# Nanobody replacements against a Cupriavidus tail fiber assembly protein

A strand phenylalanine lies among the hydrophobic side chains of this site on the Cupriavidus tail fiber assembly protein, with helices and loops completing the surface. All structures and binding effects described here are computed, not measured.

Target: MKYDDVKEPIYGSEDGTVIFCRVKFDGMSDYVPFGAAAHDCTEHGRRIHAELMDGKYGPIASYAEHLASRQDEYDGLARAQRDTFLRESDWVMLRSIETGRPVPAEWLAYRQALRDAPTQPGWPMSVVWPVSPGVQTTMPGADL

Starting nanobody: EVQLVESGGGLVQAGGSLRLSCVASGIIDDIDAMAWYRQPPGNERDWVATILRDWPYYADSVKGRFTVSRDNAKNTLYLQMNSLEPEDTATYYCWDQDRQIWGQGTLVTVSS

Predicted complex (target, then binder):
């Protein structure tokens, strides 16, 4: 894999084994995010890592700077996504109130998993979202 | 050899939400640039979002509406799309940048 340039190197892990950057690959119109490590499975990944460690693309920003620069933004984005999932599932709660029927257990579990999402080890930067119960809630089922 | 299979596409009304999945059949390193691209009808393929380990990146056109995430236990990349607009209509592709492997794509159609 050939590339024209690498820029904006920053540590992607606390132990310094992974360096994030932006790479301009041949045939791409713009720079794309890239992760480099010495044991990358690709030859170009190992080469980029070696060039970064040699200082070819300037100093590598610290992991502390990386975390500080992105933490609040990612927390805000993750909470907005969770709140959207909760809002989109509110109809189950309203239907239960209007009909007198109990809320299905899978919906209660789903909404509880959403509320608990901030406790995940990867929060807020890498979040595993629960899958909504029932195909009709993740499909355009209201209009089919 | 790694293969990528997208799912979750379909027809949705404007303002709606959709969740796409991309299941990898081989081992994906957590530092691999896994990405979503989309190809609107009659147009070139556009970058949507990328995830590196725990760090998501977004195109300006989708920031705040789309969320990319990864479940390493399931070898699955997700794209949550909210507040969908007709301009989001496209075939969505999962991409392993390091290995240059594309999925087959899943069609998303947003009606007004």

Numbering is sequential along each chain, not by an antibody scheme. The phenylalanine, target Phe20, meets the binder's CDR2. Each mutant is compared with the baseline, the best design so far.

## Leu52Phe

Leu52Phe in CDR2 ranks far worse. The leucine rests against target Phe20, Pro33, Phe34 and Gly35, whereas the mutant cannot be placed reliably. A rigid ring may be too bulky for this space.

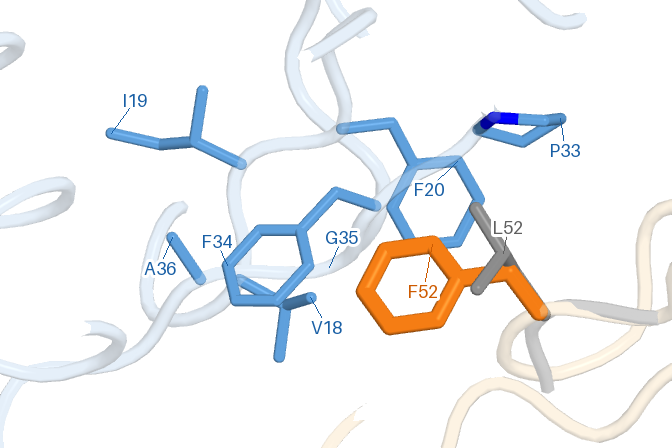
Leu52Phe overlaid on the earlier pose, with the old side chain gray, the new one orange and target residues, including Phe20 and Pro33, blue. Only one of the repeated predictions is pictured each time, with dashes for its possible hydrogen bonds; a bond that most other predictions lack is treated as absent in the text.

## Ile31Asp and Gln97Glu

Together, Ile31Asp and Gln97Glu are expected to hurt greatly. CDR1 Ile31 only grazes target Val18, and CDR3 Gln97 brushes target Pro33 and Phe34. Such marginal contacts do not explain why the mutant lacks a dependable pose.

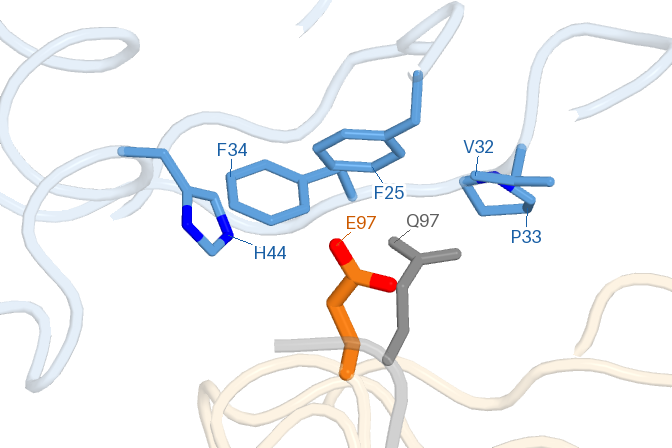
Gln97Glu overlaid on the earlier pose, near target Pro33, Phe34 and His44.

## Asp32Glu and Asp54Tyr

With Asp32Glu and Asp54Tyr, the ranking hardly moves. CDR1 position 32 stays out of steady contact. In CDR2, Tyr54 trades a faint touch on target Met125 for a hydrogen bond to target Tyr63 and packing against Ser126, without evident benefit. Neither replacement is kept.

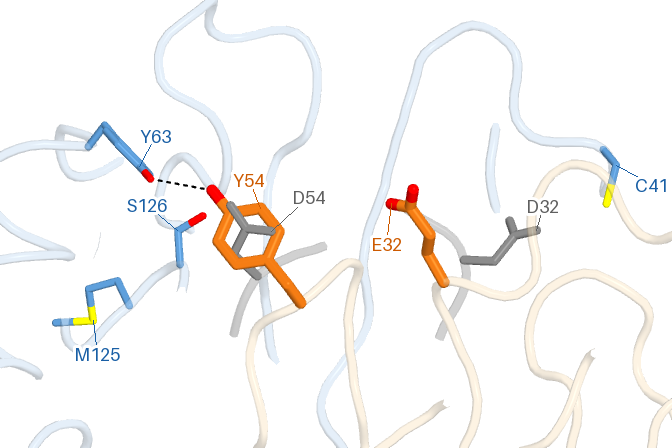
Asp54Tyr and Asp32Glu with target Cys41, Tyr63, Met125 and Ser126.

## Arg53Tyr and Arg99Val

Arg53Tyr with Arg99Val is predicted to bind more tightly and becomes the baseline. CDR2 Arg53 merely skims the target, while Tyr53 packs against target Val18 and Phe20. CDR3 position 99 loses a glancing contact with target Cys41. Covering the hydrophobic patch plausibly helps, though the replacements are not tested separately.

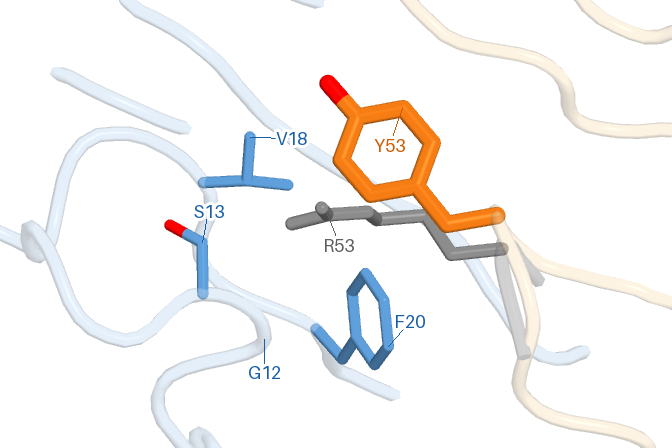
Arg53Tyr beside target Gly12, Ser13, Val18 and Phe20.

## Ile31Tyr and Tyr53Ile

The Ile31Tyr and Tyr53Ile mutant ranks about level, so the baseline stands. Position 31 has no steady contact either way. Ile53 still covers target Val18 and Phe20, suggesting that this patch does not require an aromatic partner.

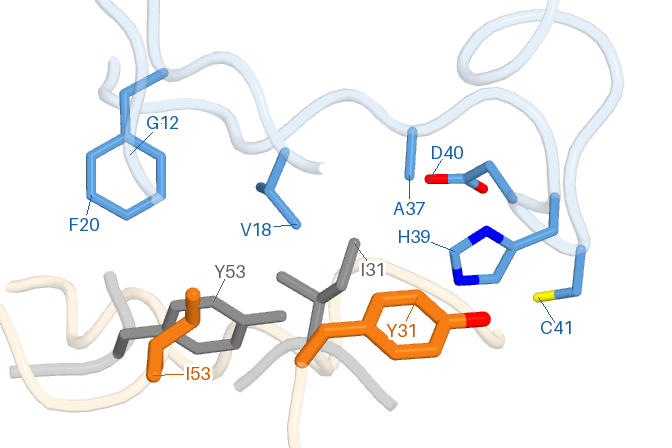
Tyr53Ile and Ile31Tyr with target residues including Val18, Phe20 and His39.

## Leu52Pro and Tyr58Asn

With Leu52Pro and Tyr58Asn, the modelled interface deteriorates sharply. In the baseline, Leu52 sits on target Phe20, Pro33 and Phe34, and binder Tyr58 on target Leu77. No trustworthy pose emerges for the mutant, perhaps because proline distorts CDR2 or asparagine offers too little nonpolar surface.

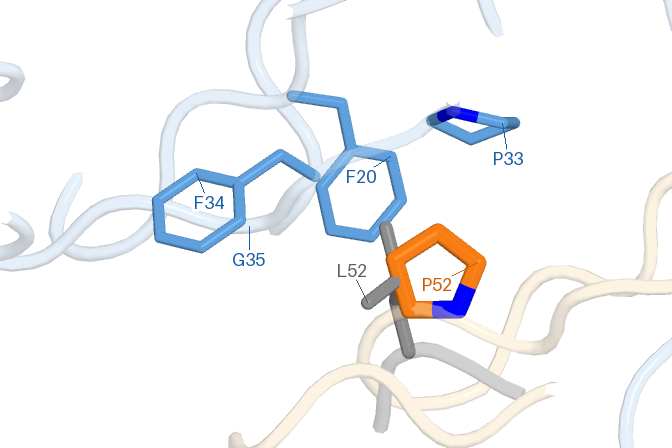
Leu52Pro beside target Phe20, Pro33, Phe34 and Gly35.

## Asp30Asn and Trp55Gly

Combining Asp30Asn and Trp55Gly is expected to give a much weaker binder. CDR1 Asp30 has no lasting contact, but CDR2 Trp55 spans target Phe20, Met125 and the helical residues Tyr63, His66, Leu67 and Arg70. Removing its broad indole ring is the likelier reason that the mutant's placement becomes uncertain.

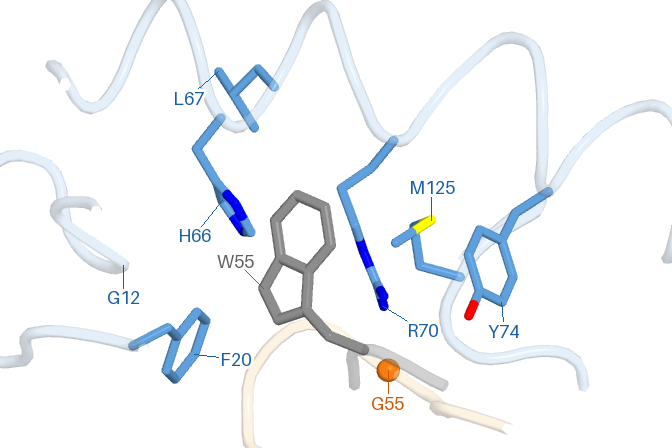
Trp55Gly among target Phe20, His66, Leu67 and Arg70.

## Thr50Val and Tyr57Lys

The CDR2 pair Thr50Val and Tyr57Lys ranks far worse. Both original residues touch target Pro33, and Tyr57 also lies against target Phe20 and Arg70 and hydrogen-bonds to His66. The mutant has no reliable pose. Lost ring packing and a positive charge near target Arg70 are possible causes.

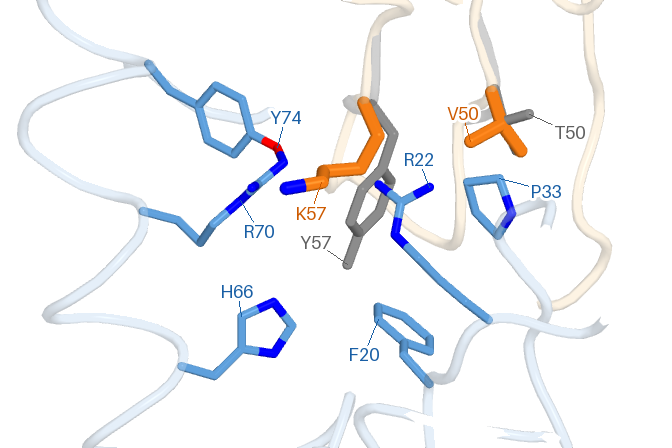
Tyr57Lys and Thr50Val overlaid on the earlier pose, near target Phe20, Pro33 and Arg70.

## Tyr57Asp and Asp98Glu

Tyr57Asp with Asp98Glu is predicted to bind more weakly. Asp57 exchanges the ring's contacts for salt bridges to target Arg22 and Arg70. CDR3 position 98 escapes the like charge of target Asp40 and grazes Cys41 and Thr42. Binder Tyr37 gains packing on target Val32, and binder Trp55 a hydrogen bond to the target's Gly12 backbone. These gains apparently cannot make up for the ring.

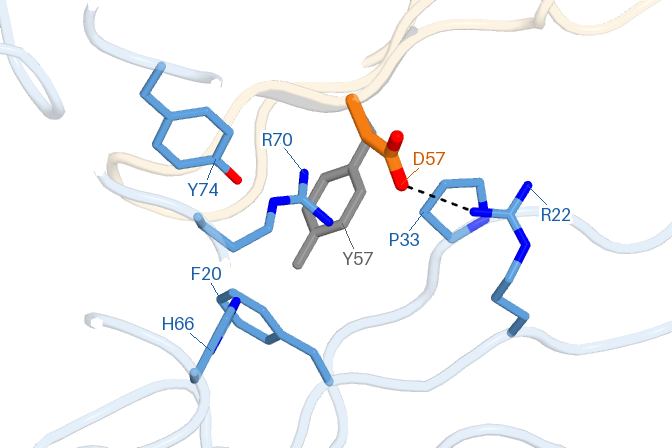
Tyr57Asp with target Phe20, Arg22, Pro33 and Arg70.

## Ala33Gln

With Ala33Gln alone, the modelled interface improves, and the replacement is carried forward. The CDR1 alanine has no steady contact, while glutamine packs against target Gly35 and hydrogen-bonds to its backbone. Reaching this accessible main chain seems to outweigh a lost contact between binder Asp54 and target Ser126.

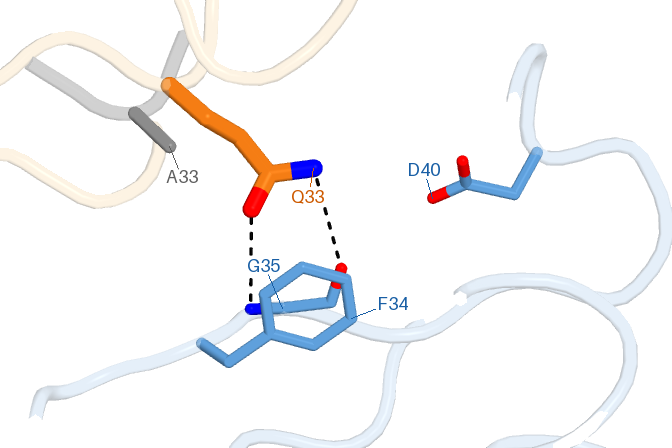
Ala33Gln near target Phe34, Gly35 and Asp40.

## Tyr53Arg and Trp55Tyr

Tyr53Arg and Trp55Tyr together are expected to hurt. Arg53 keeps target Val18 but loses Phe20. Tyr55 hydrogen-bonds to target Tyr63 and reaches Tyr74, yet gives up Leu67 and Arg70. Reduced nonpolar coverage at either position could be responsible.

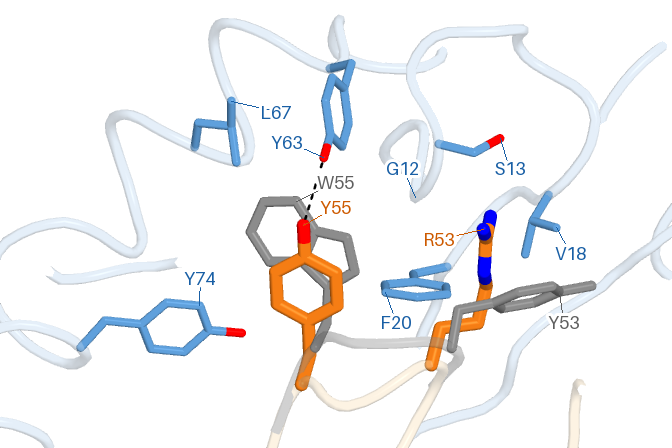
Trp55Tyr and Tyr53Arg with target Val18, Phe20, Tyr63 and Leu67.

## Tyr53Leu and Gln97Lys

Tyr53Leu with Gln97Lys leaves predicted binding about the same and is not kept. Leu53 preserves the packing on target Val18 and Phe20. Lys97 retains target Phe34 and adds contacts from Asp40 to Thr42, a salt bridge to Asp40 and a hydrogen bond to the Gly35 backbone. Binder Ile31 gains target Val18, while binder Gln33 shifts its packing from target Gly35 to Phe34. Extra contacts need not mean a better design.

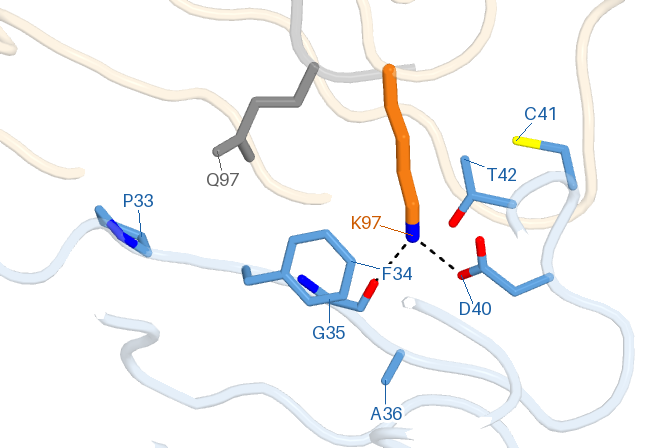
Gln97Lys beside target Phe34, Gly35, Asp40 and Thr42.

## Pro56Ile and Gln97Met

The Pro56Ile and Gln97Met mutant ranks worse. CDR2 position 56 keeps its backbone hydrogen bonds to target Arg70 and Tyr74 but stops packing against Tyr74. Met97 only brushes target Phe34, where glutamine makes firm contact. Looser packing or the loss of proline's rigidity may be the cost.

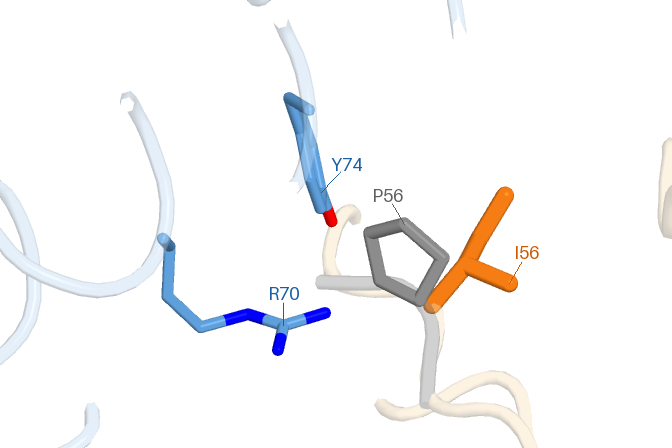
Pro56Ile beside target Arg70 and Tyr74.

## Leu52Gly and Tyr57His

Leu52Gly with Tyr57His is predicted to bind far more weakly. Both original side chains cover target Phe20 and Pro33, and the mutant finds no convincing placement. Removing one and making the other smaller and more polar probably strips the interface's hydrophobic center.

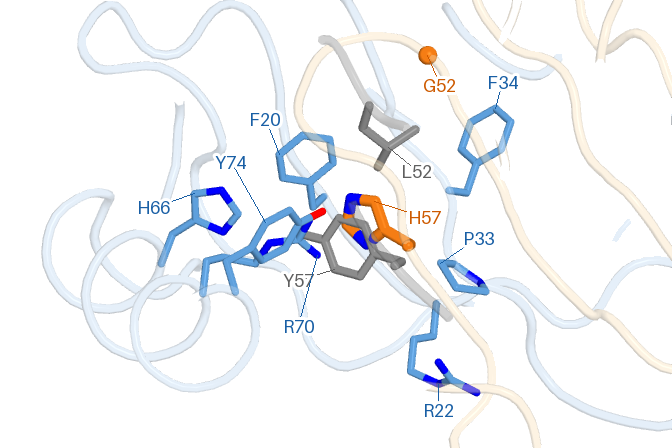
Tyr57His and Leu52Gly with target Phe20, Pro33, Phe34 and Arg70.

## Asp30Asn and Asp98Lys

Asp30Asn and Asp98Lys are expected to make little difference, and the baseline stays. Position 30 remains without a steady partner. Lys98 removes the like-charge pairing with target Asp40 and leans on Cys41, so that repulsion may matter little.

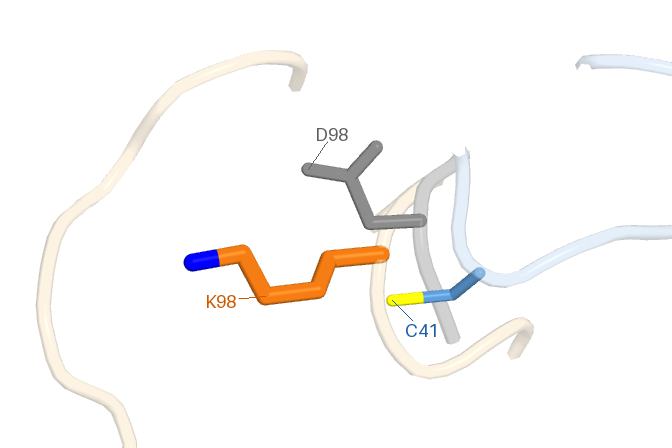
Asp98Lys next to target Cys41.

## Tyr57Phe and Gln97Glu

The Tyr57Phe and Gln97Glu mutant is expected to be a stronger binder and becomes the baseline. Phe57 keeps the packing on target Phe20, Pro33 and Arg70 without the hydrogen bond to His66, so the hydroxyl looks dispensable. Glu97 stays on target Phe34 and gains a hydrogen bond to His44. Either replacement could supply the benefit. Glutamate's earlier poor showing may reflect its partner, Ile31Asp, or the different baseline.

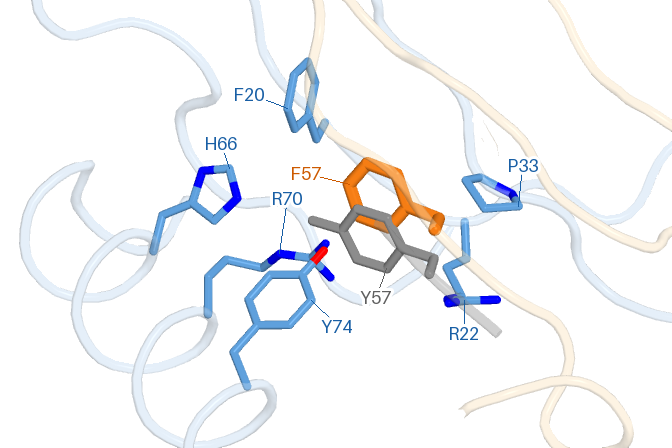
Tyr57Phe among target Phe20, Pro33, His66 and Arg70.

## Trp55Val and Glu97Gln

With Trp55Val and Glu97Gln, the modelled interface deteriorates. Val55 reaches target Phe20 and Arg70 but not Tyr63, His66 or Leu67. Binder Gln97 lacks the hydrogen bond to target His44, and the nanobody shifts position. Valine is probably too small to cover the helix, though both losses may contribute.

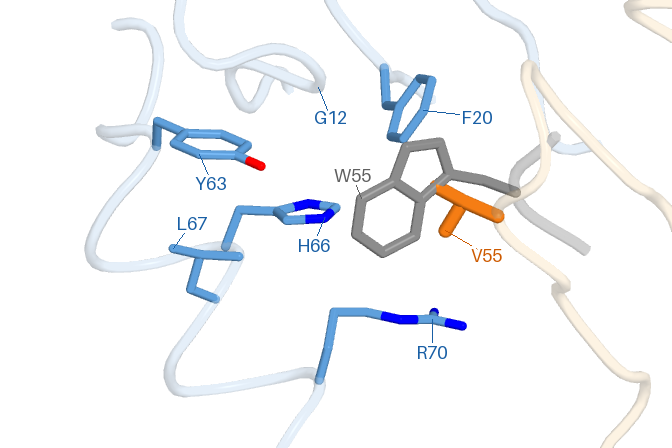
Trp55Val with target Phe20, Tyr63, His66, Leu67 and Arg70.

## Ala33Gln, Arg53Tyr, Tyr57Phe, Gln97Glu and Arg99Val

The best design overall carries these five replacements. It ranks far better than the starting nanobody, and its interface is predicted with confidence.

Final nanobody: EVQLVESGGGLVQAGGSLRLSCVASGIIDDIDQMAWYRQPPGNERDWVATILYDWPFYADSVKGRFTVSRDNAKNTLYLQMNSLEPEDTATYYCWDEDVQIWGQGTLVTVSS

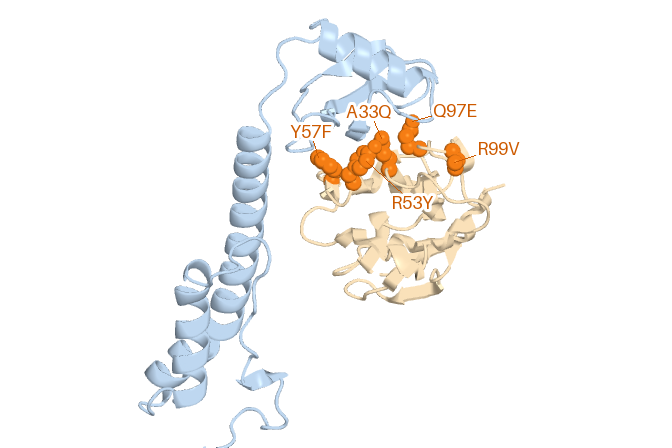
The final complex, with the target pale blue, the binder pale orange and the side chains that differ from the start as orange spheres.

## What this target wants from a binder

The predictions favor a hydrophobic CDR2 covering target Phe20, Pro33 and the adjoining helix. That means leucine at binder position 52, tryptophan at 55, proline at 56 and a phenylalanine or tyrosine ring at 57. Position 53 accepts tyrosine, isoleucine or leucine against target Val18 and Phe20. Most of these preferences are inferred from paired replacements.

Around that core, the models favor well-placed polar groups: binder Gln33 reaching the target's Gly35 backbone, the only gain isolated to one replacement, and possibly binder Glu97 meeting target His44.

They argue against a bulky ring, proline or glycine at 52, a smaller residue at 55, and charge at 57, even when it forms salt bridges. Added contacts at 54 and 98 bring no evident predicted gain.